# A Minibinder for a Mycobacterial SMP-LTD Protein

The surface we are looking at belongs to an SMP-LTD domain-containing protein from Mycobacteriaceae. It consists of a short helix and neighboring loops, with hydrophobic side chains lying among charged ones. The binder covers it with two helices and an N-terminal loop.

Here is the target: MAVQPQHEYMSYEEFGRRFFEVAVSEERVADAIGGIAGEAFDMGPIAQGPGGLAKVTARVQIKHPVVARTLGEEITFAIRIPLEIDMTLDLRIDRPRFMVFGEINLTATARAAHPLLLVIDVKTPRSSDIAIHVTSSSIRAELLRIVANVDGEIRRFIAHHVAGEINGADAKVIDIGTRIASAWTGV

And here is the starting binder: MNNGLTDEELEEEAKAMRKEAKEKLKELEAKLEDDDDEDDEELKKTIGYYKYLLPVAEIVLEKRAAQ

Co-folded model of the target and the binder:
């Protein structure tokens, strides 16, 4: 056996799996959904608390996603999207402010689709995917926030906004057929 | 979600809020009855605030009593 092949051959199935692993990087997924990071957006005013007397507003900033890939039978992604929220509770003569930090934890799966598409399938965000931590300026502010019970409303609002942004993201789909055609044009 | 406050600190503030709201509502509602129209709008806003503060304190204290 004196002759060594110049290349190590693999099956078409192994080639396809390797192709997906190379094509779907953490950076590509982060870039594909990174458009949700940007300008702040506002929630409210909404009436909350006893008698509906508290008026709640919030200004939400979504930070750039951090992505961790897991290889397996399917290529999956854990996506963490940091949040900063400036919240105000308007009680007429008192307007306590709250700094809120949090994150959205999402999952996505790389999928193959007709005719020759690679799709980043992001699970629809739910309010349960959002974790927040609130810093209050005083003990009274904390009690006013707790009874106003706004945390669920904030999580639902953010989940709805992010779902709309993700569904509108064009970069979640890669047309492999056109990429292959472009690669062969120099021949 | 929380800033490390103890249950005792929260209860003590809730008691202070309840006392303040009860005292202020009695005082301010008496002022409103005296037909002083000069500050009715500001007076009504302040009454509204304490009408919110009182149920907040009572909800907190009610939860503590059930412990």
């Amino acid at each position: 056996m004196a002759v060594q092949p110049q290349h190590e051959y693999m099956s078409y199935e192994e080639f396809g799996r390797r192709f997906f692993e190379v094509a779907v990087s953490e950076e590509r997924v982060a870039d594909a959904i990174g458009g949700i990071a940007g300008e702040a957006f506002d929630m409210g005013p909404i009436a909350q608390g006893p008698g509906g007397l508290a008026k709640v507003t919030a200004r939400v900033q979504i930070k750039h996603p951090v992505v961790a890939r897991t290889l397996g039978e399917e290529i999956t992604f854990a996506i963490r999207i940091p949040l900063e929220i400036d919240m105000t509770l308007d009680l007429r003569i008192d307007r306590p402010r709250f700094m809120v930090f949090g994150e959205i934890n999402l999952t996505a799966t790389a999928r193959a689709a007709h005719p020759l598409l690679l799709v980043i399938d992001v699970k629809t965000p739910r309010s349960s995917d959002i974790a927040i931590h609130v810093t209050s300026s005083s003990i009274r502010a904390e009690l006013l926030r707790i009874v106003a019970n706004v945390d669920g409303e904030i999580r639902r609002f953010i989940a709805h906004h992010v779902a709309g942004e993700i569904n509108g993201a064009d970069a979640k789909v890669i047309d492999i057929g056109t990429r292959i055609a472009s690669a062969w044009t120099g021949v | 979600m929380n800033n490390g406050l103890t249950d005792e600190e929260l209860e003590e503030e809730a008691k202070a809020m309840r006392k303040e709201a009860k005292e202020k509502l009695k005082e301010l509602e008496a002022k409103l009855e005296d037909d002083d129209d000069e500050d009715d709008e500001e007076l009504k806003k302040t009454i509204g605030y304490y009408k919110y503060l009182l149920p907040v304190a009572e909800i907190v204290l009610e939860k503590r009593a059930a412990q």

All the structures and binding effects, however believable, are computed rather than measured. Each variant mutates the running best, initially the starting binder.

## The second helix and the N-terminal loop

We begin with K to Y at position 45 and Y to R at position 52. The lysine touches target R92, while the tyrosine nestles among target G49, P50, L53, A54, L91 and L144. With these mutations in place, the binder appears to fall far below the running best, and no reliable pose emerges. A charge probably suits that hydrophobic pocket poorly, though either mutation could be responsible.

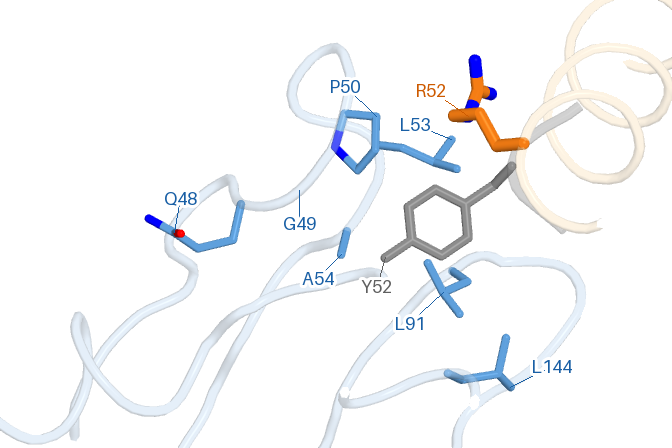
Y to R at position 52 near target P50, L53 and L144, with the old side chain gray, the new orange and the target blue. Dashes in these pictures mark polar contacts in a single prediction; the description keeps to bonds found in a majority of the models.

Next comes Y to N at position 52, in that same pocket, with L to Q at position 5, where leucine meets target I139 and E142. Against the running best, this pair likely loses heavily on binding. The pose is again uncertain, perhaps because both mutations give up hydrophobic surface.

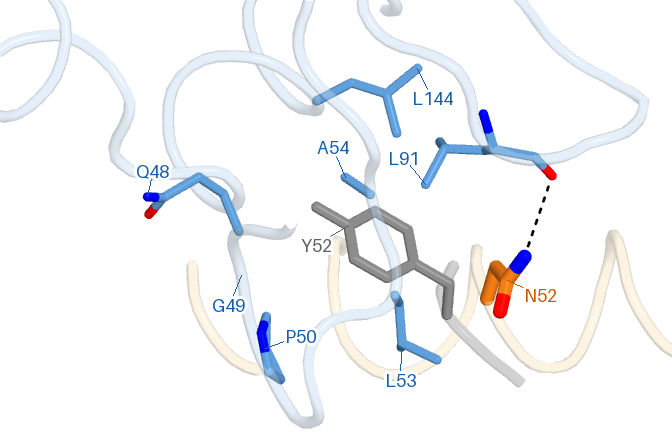
Y to N at position 52, near target P50, L91 and L144.

Now take L to Y at position 5 alone, beside target I139 and E142. Here the mutation raises predicted binding, and we carry it forward. Tyrosine keeps both contacts and adds target S138, so its ring plausibly covers more surface. Elsewhere, binder Y49 gains a hydrogen bond to target D94.

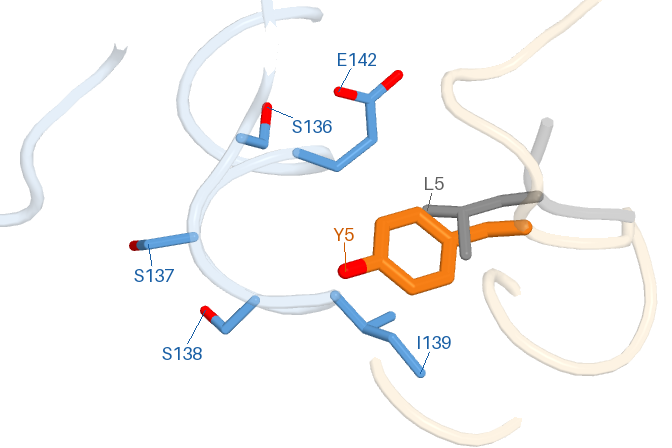
L to Y at position 5, near target S138, I139 and E142.

G to D at position 48 replaces a glycine that only grazes target L53 and R92. With aspartate in place, the binder appears to match the running best, so glycine stays. A salt bridge forms with target R92, but binder Y49 loses its hydrogen bond to target D94, and the effects may cancel.

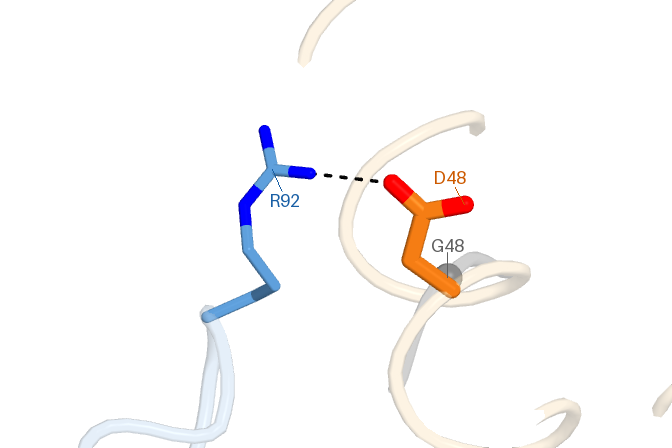
G to D at position 48, beside target R92.

## The face against the target helix

Consider Y to F at position 5 with L to F at position 10. The tyrosine touches target S138, I139 and E142, and the leucine target E142 and L143. Against the running best, the pair likely ties on binding and is set aside. Both rings keep those contacts, and binder F10 adds target I139. Losses elsewhere, including binder N3's hydrogen bond to target E142, may offset that.

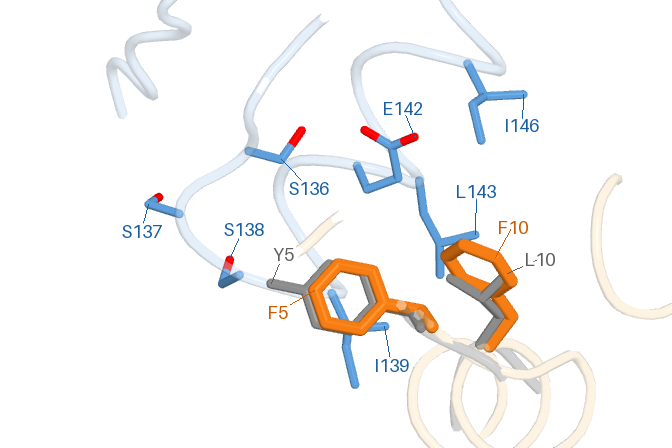
Y to F at position 5 and L to F at position 10, near target I139, E142 and L143.

L to Q at position 10 replaces that same leucine, this time alongside G to D at position 48, near target R92. Here the pair improves predicted binding, and both mutations are kept. Binder Q10 retains only target L143, while binder D48 forms its salt bridge with target R92. Since aspartate alone ties, glutamine seems to contribute, by itself or in combination, though the contacts don't show how.

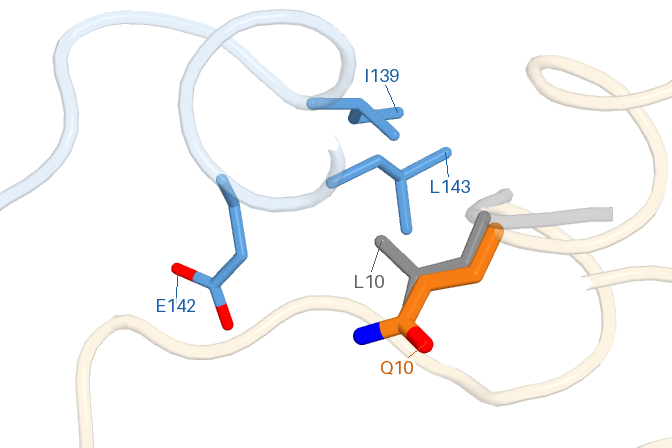
L to Q at position 10, near target I139, E142 and L143.

Now we combine N to E at position 3, where asparagine brushes target residues 133 to 136, with Y to F at position 5, over target S138, I139 and E142. With both in place, the binder appears to equal the running best, which stands. Binder E3 makes only glancing contact, and F5 keeps the tyrosine's partners, suggesting that the hydroxyl matters little.

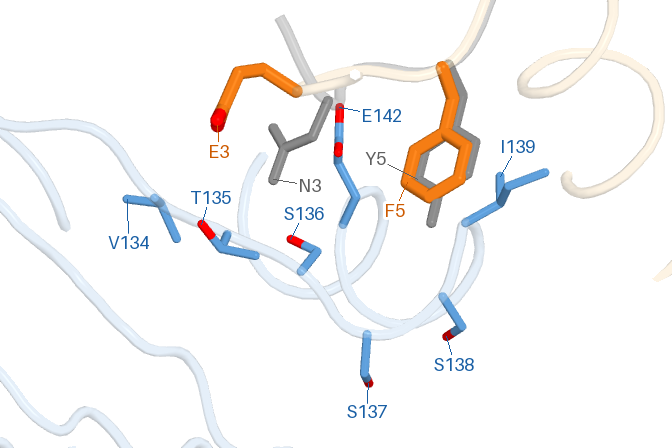
N to E at position 3 and Y to F at position 5, near target V134, T135 and I139.

## The span from target helix to target loops

E to R at position 13 comes with Y to H at position 49. The glutamate touches target I139 and L143 and forms a salt bridge with target R140; the tyrosine lies against target L91, I93 and D94. Against the running best, this variant likely binds far more weakly. It has no dependable pose. Repulsion from target R140 and reduced packing by the smaller ring are both plausible causes.

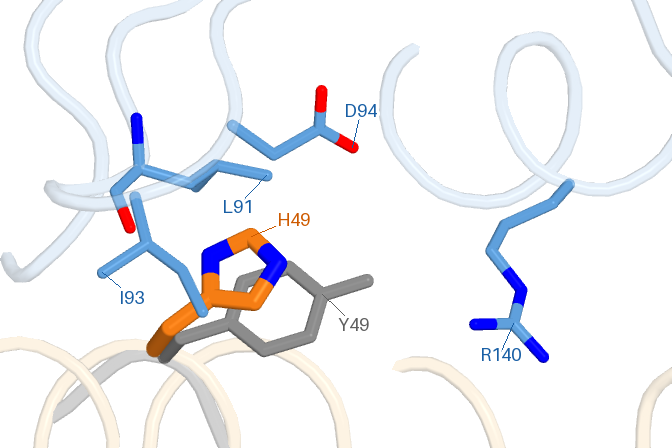
Y to H at position 49, laid onto the earlier design's pose, near target L91, I93 and D94.

What about Y to F at both positions 49 and 52? The first tyrosine rests on the target loop around I93, and the second occupies the pocket by target P50 and L144. Here the mutations lower predicted binding. Both rings keep their partners, so the contacts leave this unexplained, but at least one hydroxyl seems useful.

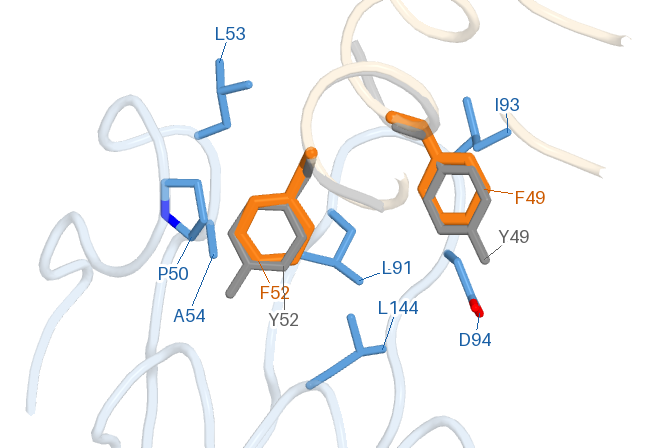
Y to F at positions 49 and 52, near target P50, L91, D94 and L144.

D to P at position 48 replaces the aspartate paired with target R92, while V to Y at position 56 replaces a valine touching target P50, L144 and V147. With these in place, the binder appears to underperform the running best by a wide margin. The pose shifts, putting binder P48 on target R145 and binder Y56 on target I93 and D94. Proline may disturb the helix, and tyrosine may not fit the valine's space.

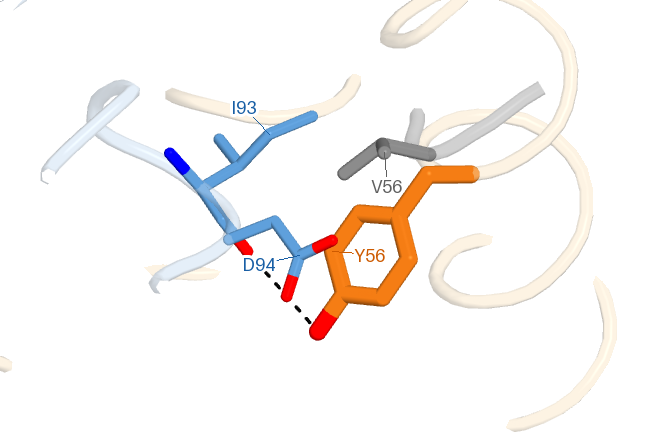
V to Y at position 56, with the old binder laid onto the new pose, near target I93 and D94.

E to Q at position 9 alters a residue that just skims target I139. Against the running best, it likely ties on binding, and glutamate stays. Glutamine makes equally little contact, so this charge probably matters little.

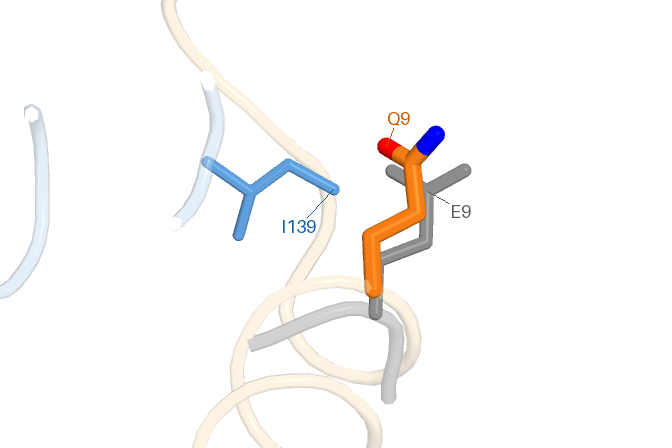
E to Q at position 9, beside target I139.

Next is Q to K at position 10, which touches target L143, with K to E at position 45, which touches target R92. Here predicted binding holds steady, and neither mutation is kept. Both contacts persist, binder E45 adds a salt bridge to target R92, and binder Y49 regains its hydrogen bond to target D94. Such polar pairings may earn little where water competes for them.

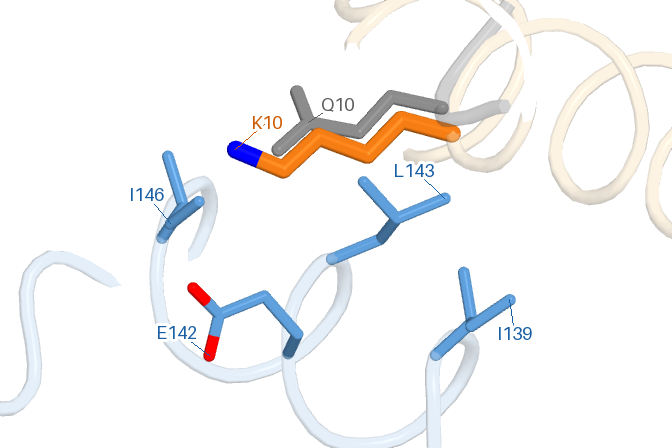
Q to K at position 10, near target E142, L143 and I146.

## The patch around target L144 and its surroundings

Now V to Y at position 56 comes alone, replacing the valine against target P50, L144 and V147. With tyrosine in place, the binder appears to trail far behind the running best. No trustworthy pose is found. This mutation is enough to do the damage, probably by crowding a snug site.

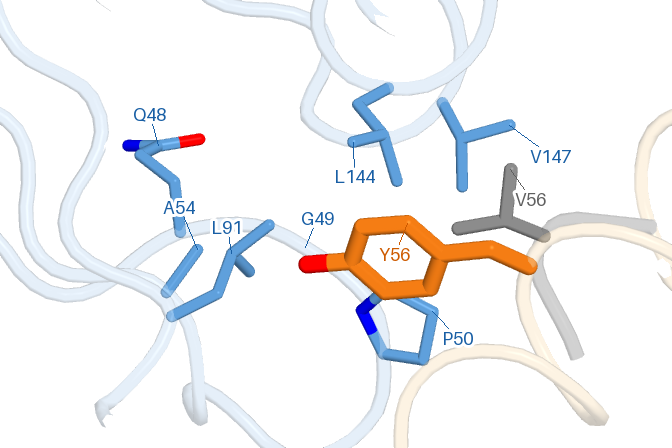
V to Y at position 56, near target P50, L144 and V147.

Y to W at position 52 changes the pocket tyrosine, and I to W at position 59 changes a contact with target V147. Against the running best, the pair likely loses badly on binding. Binder W52 gains a hydrogen bond to the backbone of target P50 but loses target G49 and A54, while binder W59 stays on target V147. Binder K45, L53 and P55 also lose contacts, suggesting that the added bulk unseats the helix.

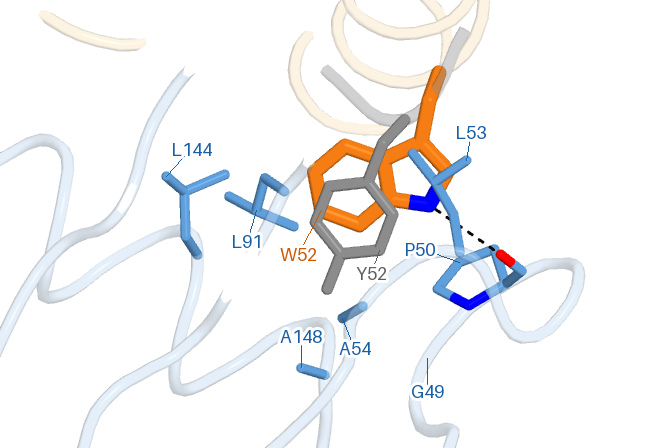
Y to W at position 52, near target P50, L53 and L144.

Take Q to M at position 10 with P to K at position 55, where the old residues touch target L143 and P50, respectively. Here the pair raises predicted binding and becomes the running best. Both contacts remain, binder M10 adds target I139, and binder N3 and Y49 regain hydrogen bonds to target E142 and D94. Methionine may pack better, and removing proline may steady the helix, but we cannot separate their contributions.

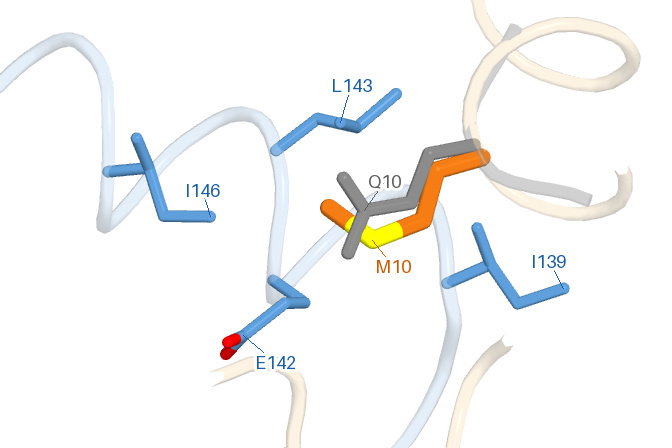
Q to M at position 10, near target I139 and L143.

T to N at position 46 replaces a threonine on target I93, and V to K at position 56 replaces the valine on target L144 and V147. With both in place, the binder appears far weaker than the running best. Those contacts survive, and binder N46 adds a hydrogen bond to target R92, whose salt bridge switches from binder D48 to binder E42. The likeliest cost is a long, charged side chain on a hydrophobic patch, although it is not tested alone.

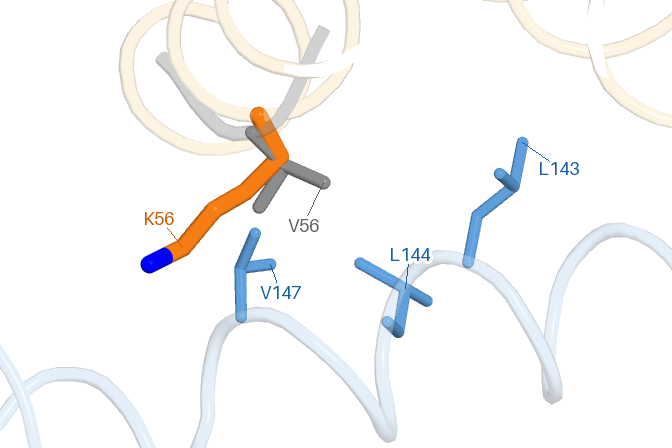
V to K at position 56, near target L143, L144 and V147.

M to K at position 1 changes a residue that scarcely reaches target E142 and R145. Against the running best, it likely ties on binding, so methionine stays. The lysine finds no lasting contact, as we might expect of a mobile chain end.

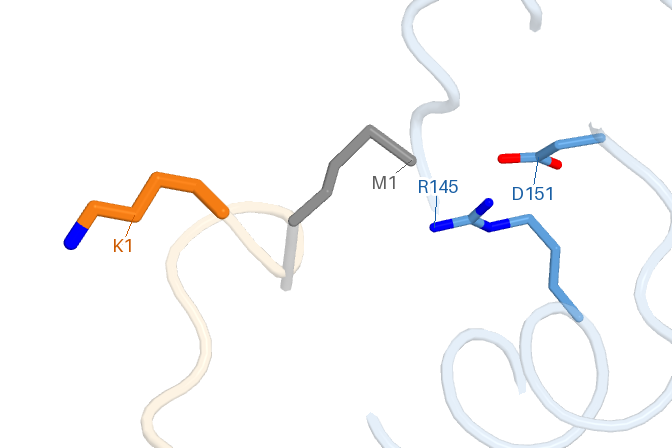
M to K at position 1, near target R145 and D151.

## The whole interface

The best design overall is this one: MNNGYTDEEMEEEAKAMRKEAKEKLKELEAKLEDDDDEDDEELKKTIDYYKYLLKVAEIVLEKRAAQ

It carries L to Y at position 5, L to M at position 10, G to D at position 48 and P to K at position 55. Its interface is modelled with confidence, and its predicted binding is far better than the start's.

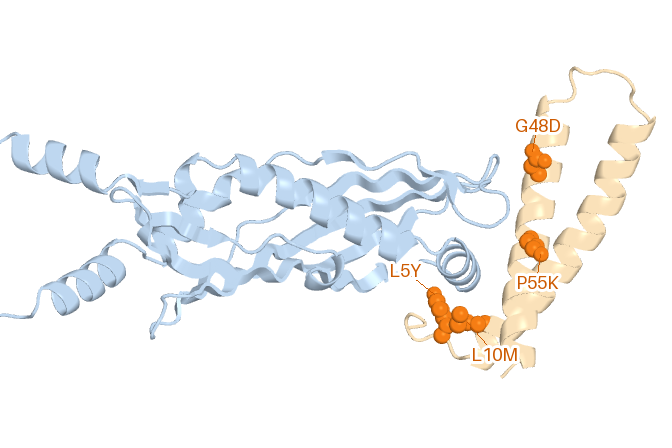
The final complex, with the target pale blue, the binder pale orange and side chains that differ from the start as orange spheres.

So what does this target want? Along the binder's second helix, the predictions favor Y49 against the target loop around I93, Y52 in the hydrophobic pocket, and compact V56 on target L144 and V147. Over the target helix, they favor an aromatic ring at binder position 5. Position 10 accepts varied side chains, with methionine doing best when paired with lysine in place of proline at position 55.

The favored design also sets binder E13 and E20 against target R140, and binder D48 against target R92, though an added salt bridge does not by itself ensure a predicted gain. Binder positions 1, 3 and 9 seem tolerant. The predictions argue most directly against a bulky ring at position 56. From paired mutations, they also caution against charge there, proline at 48, reversing the charge at 13, and replacing the tyrosines at 49 and 52.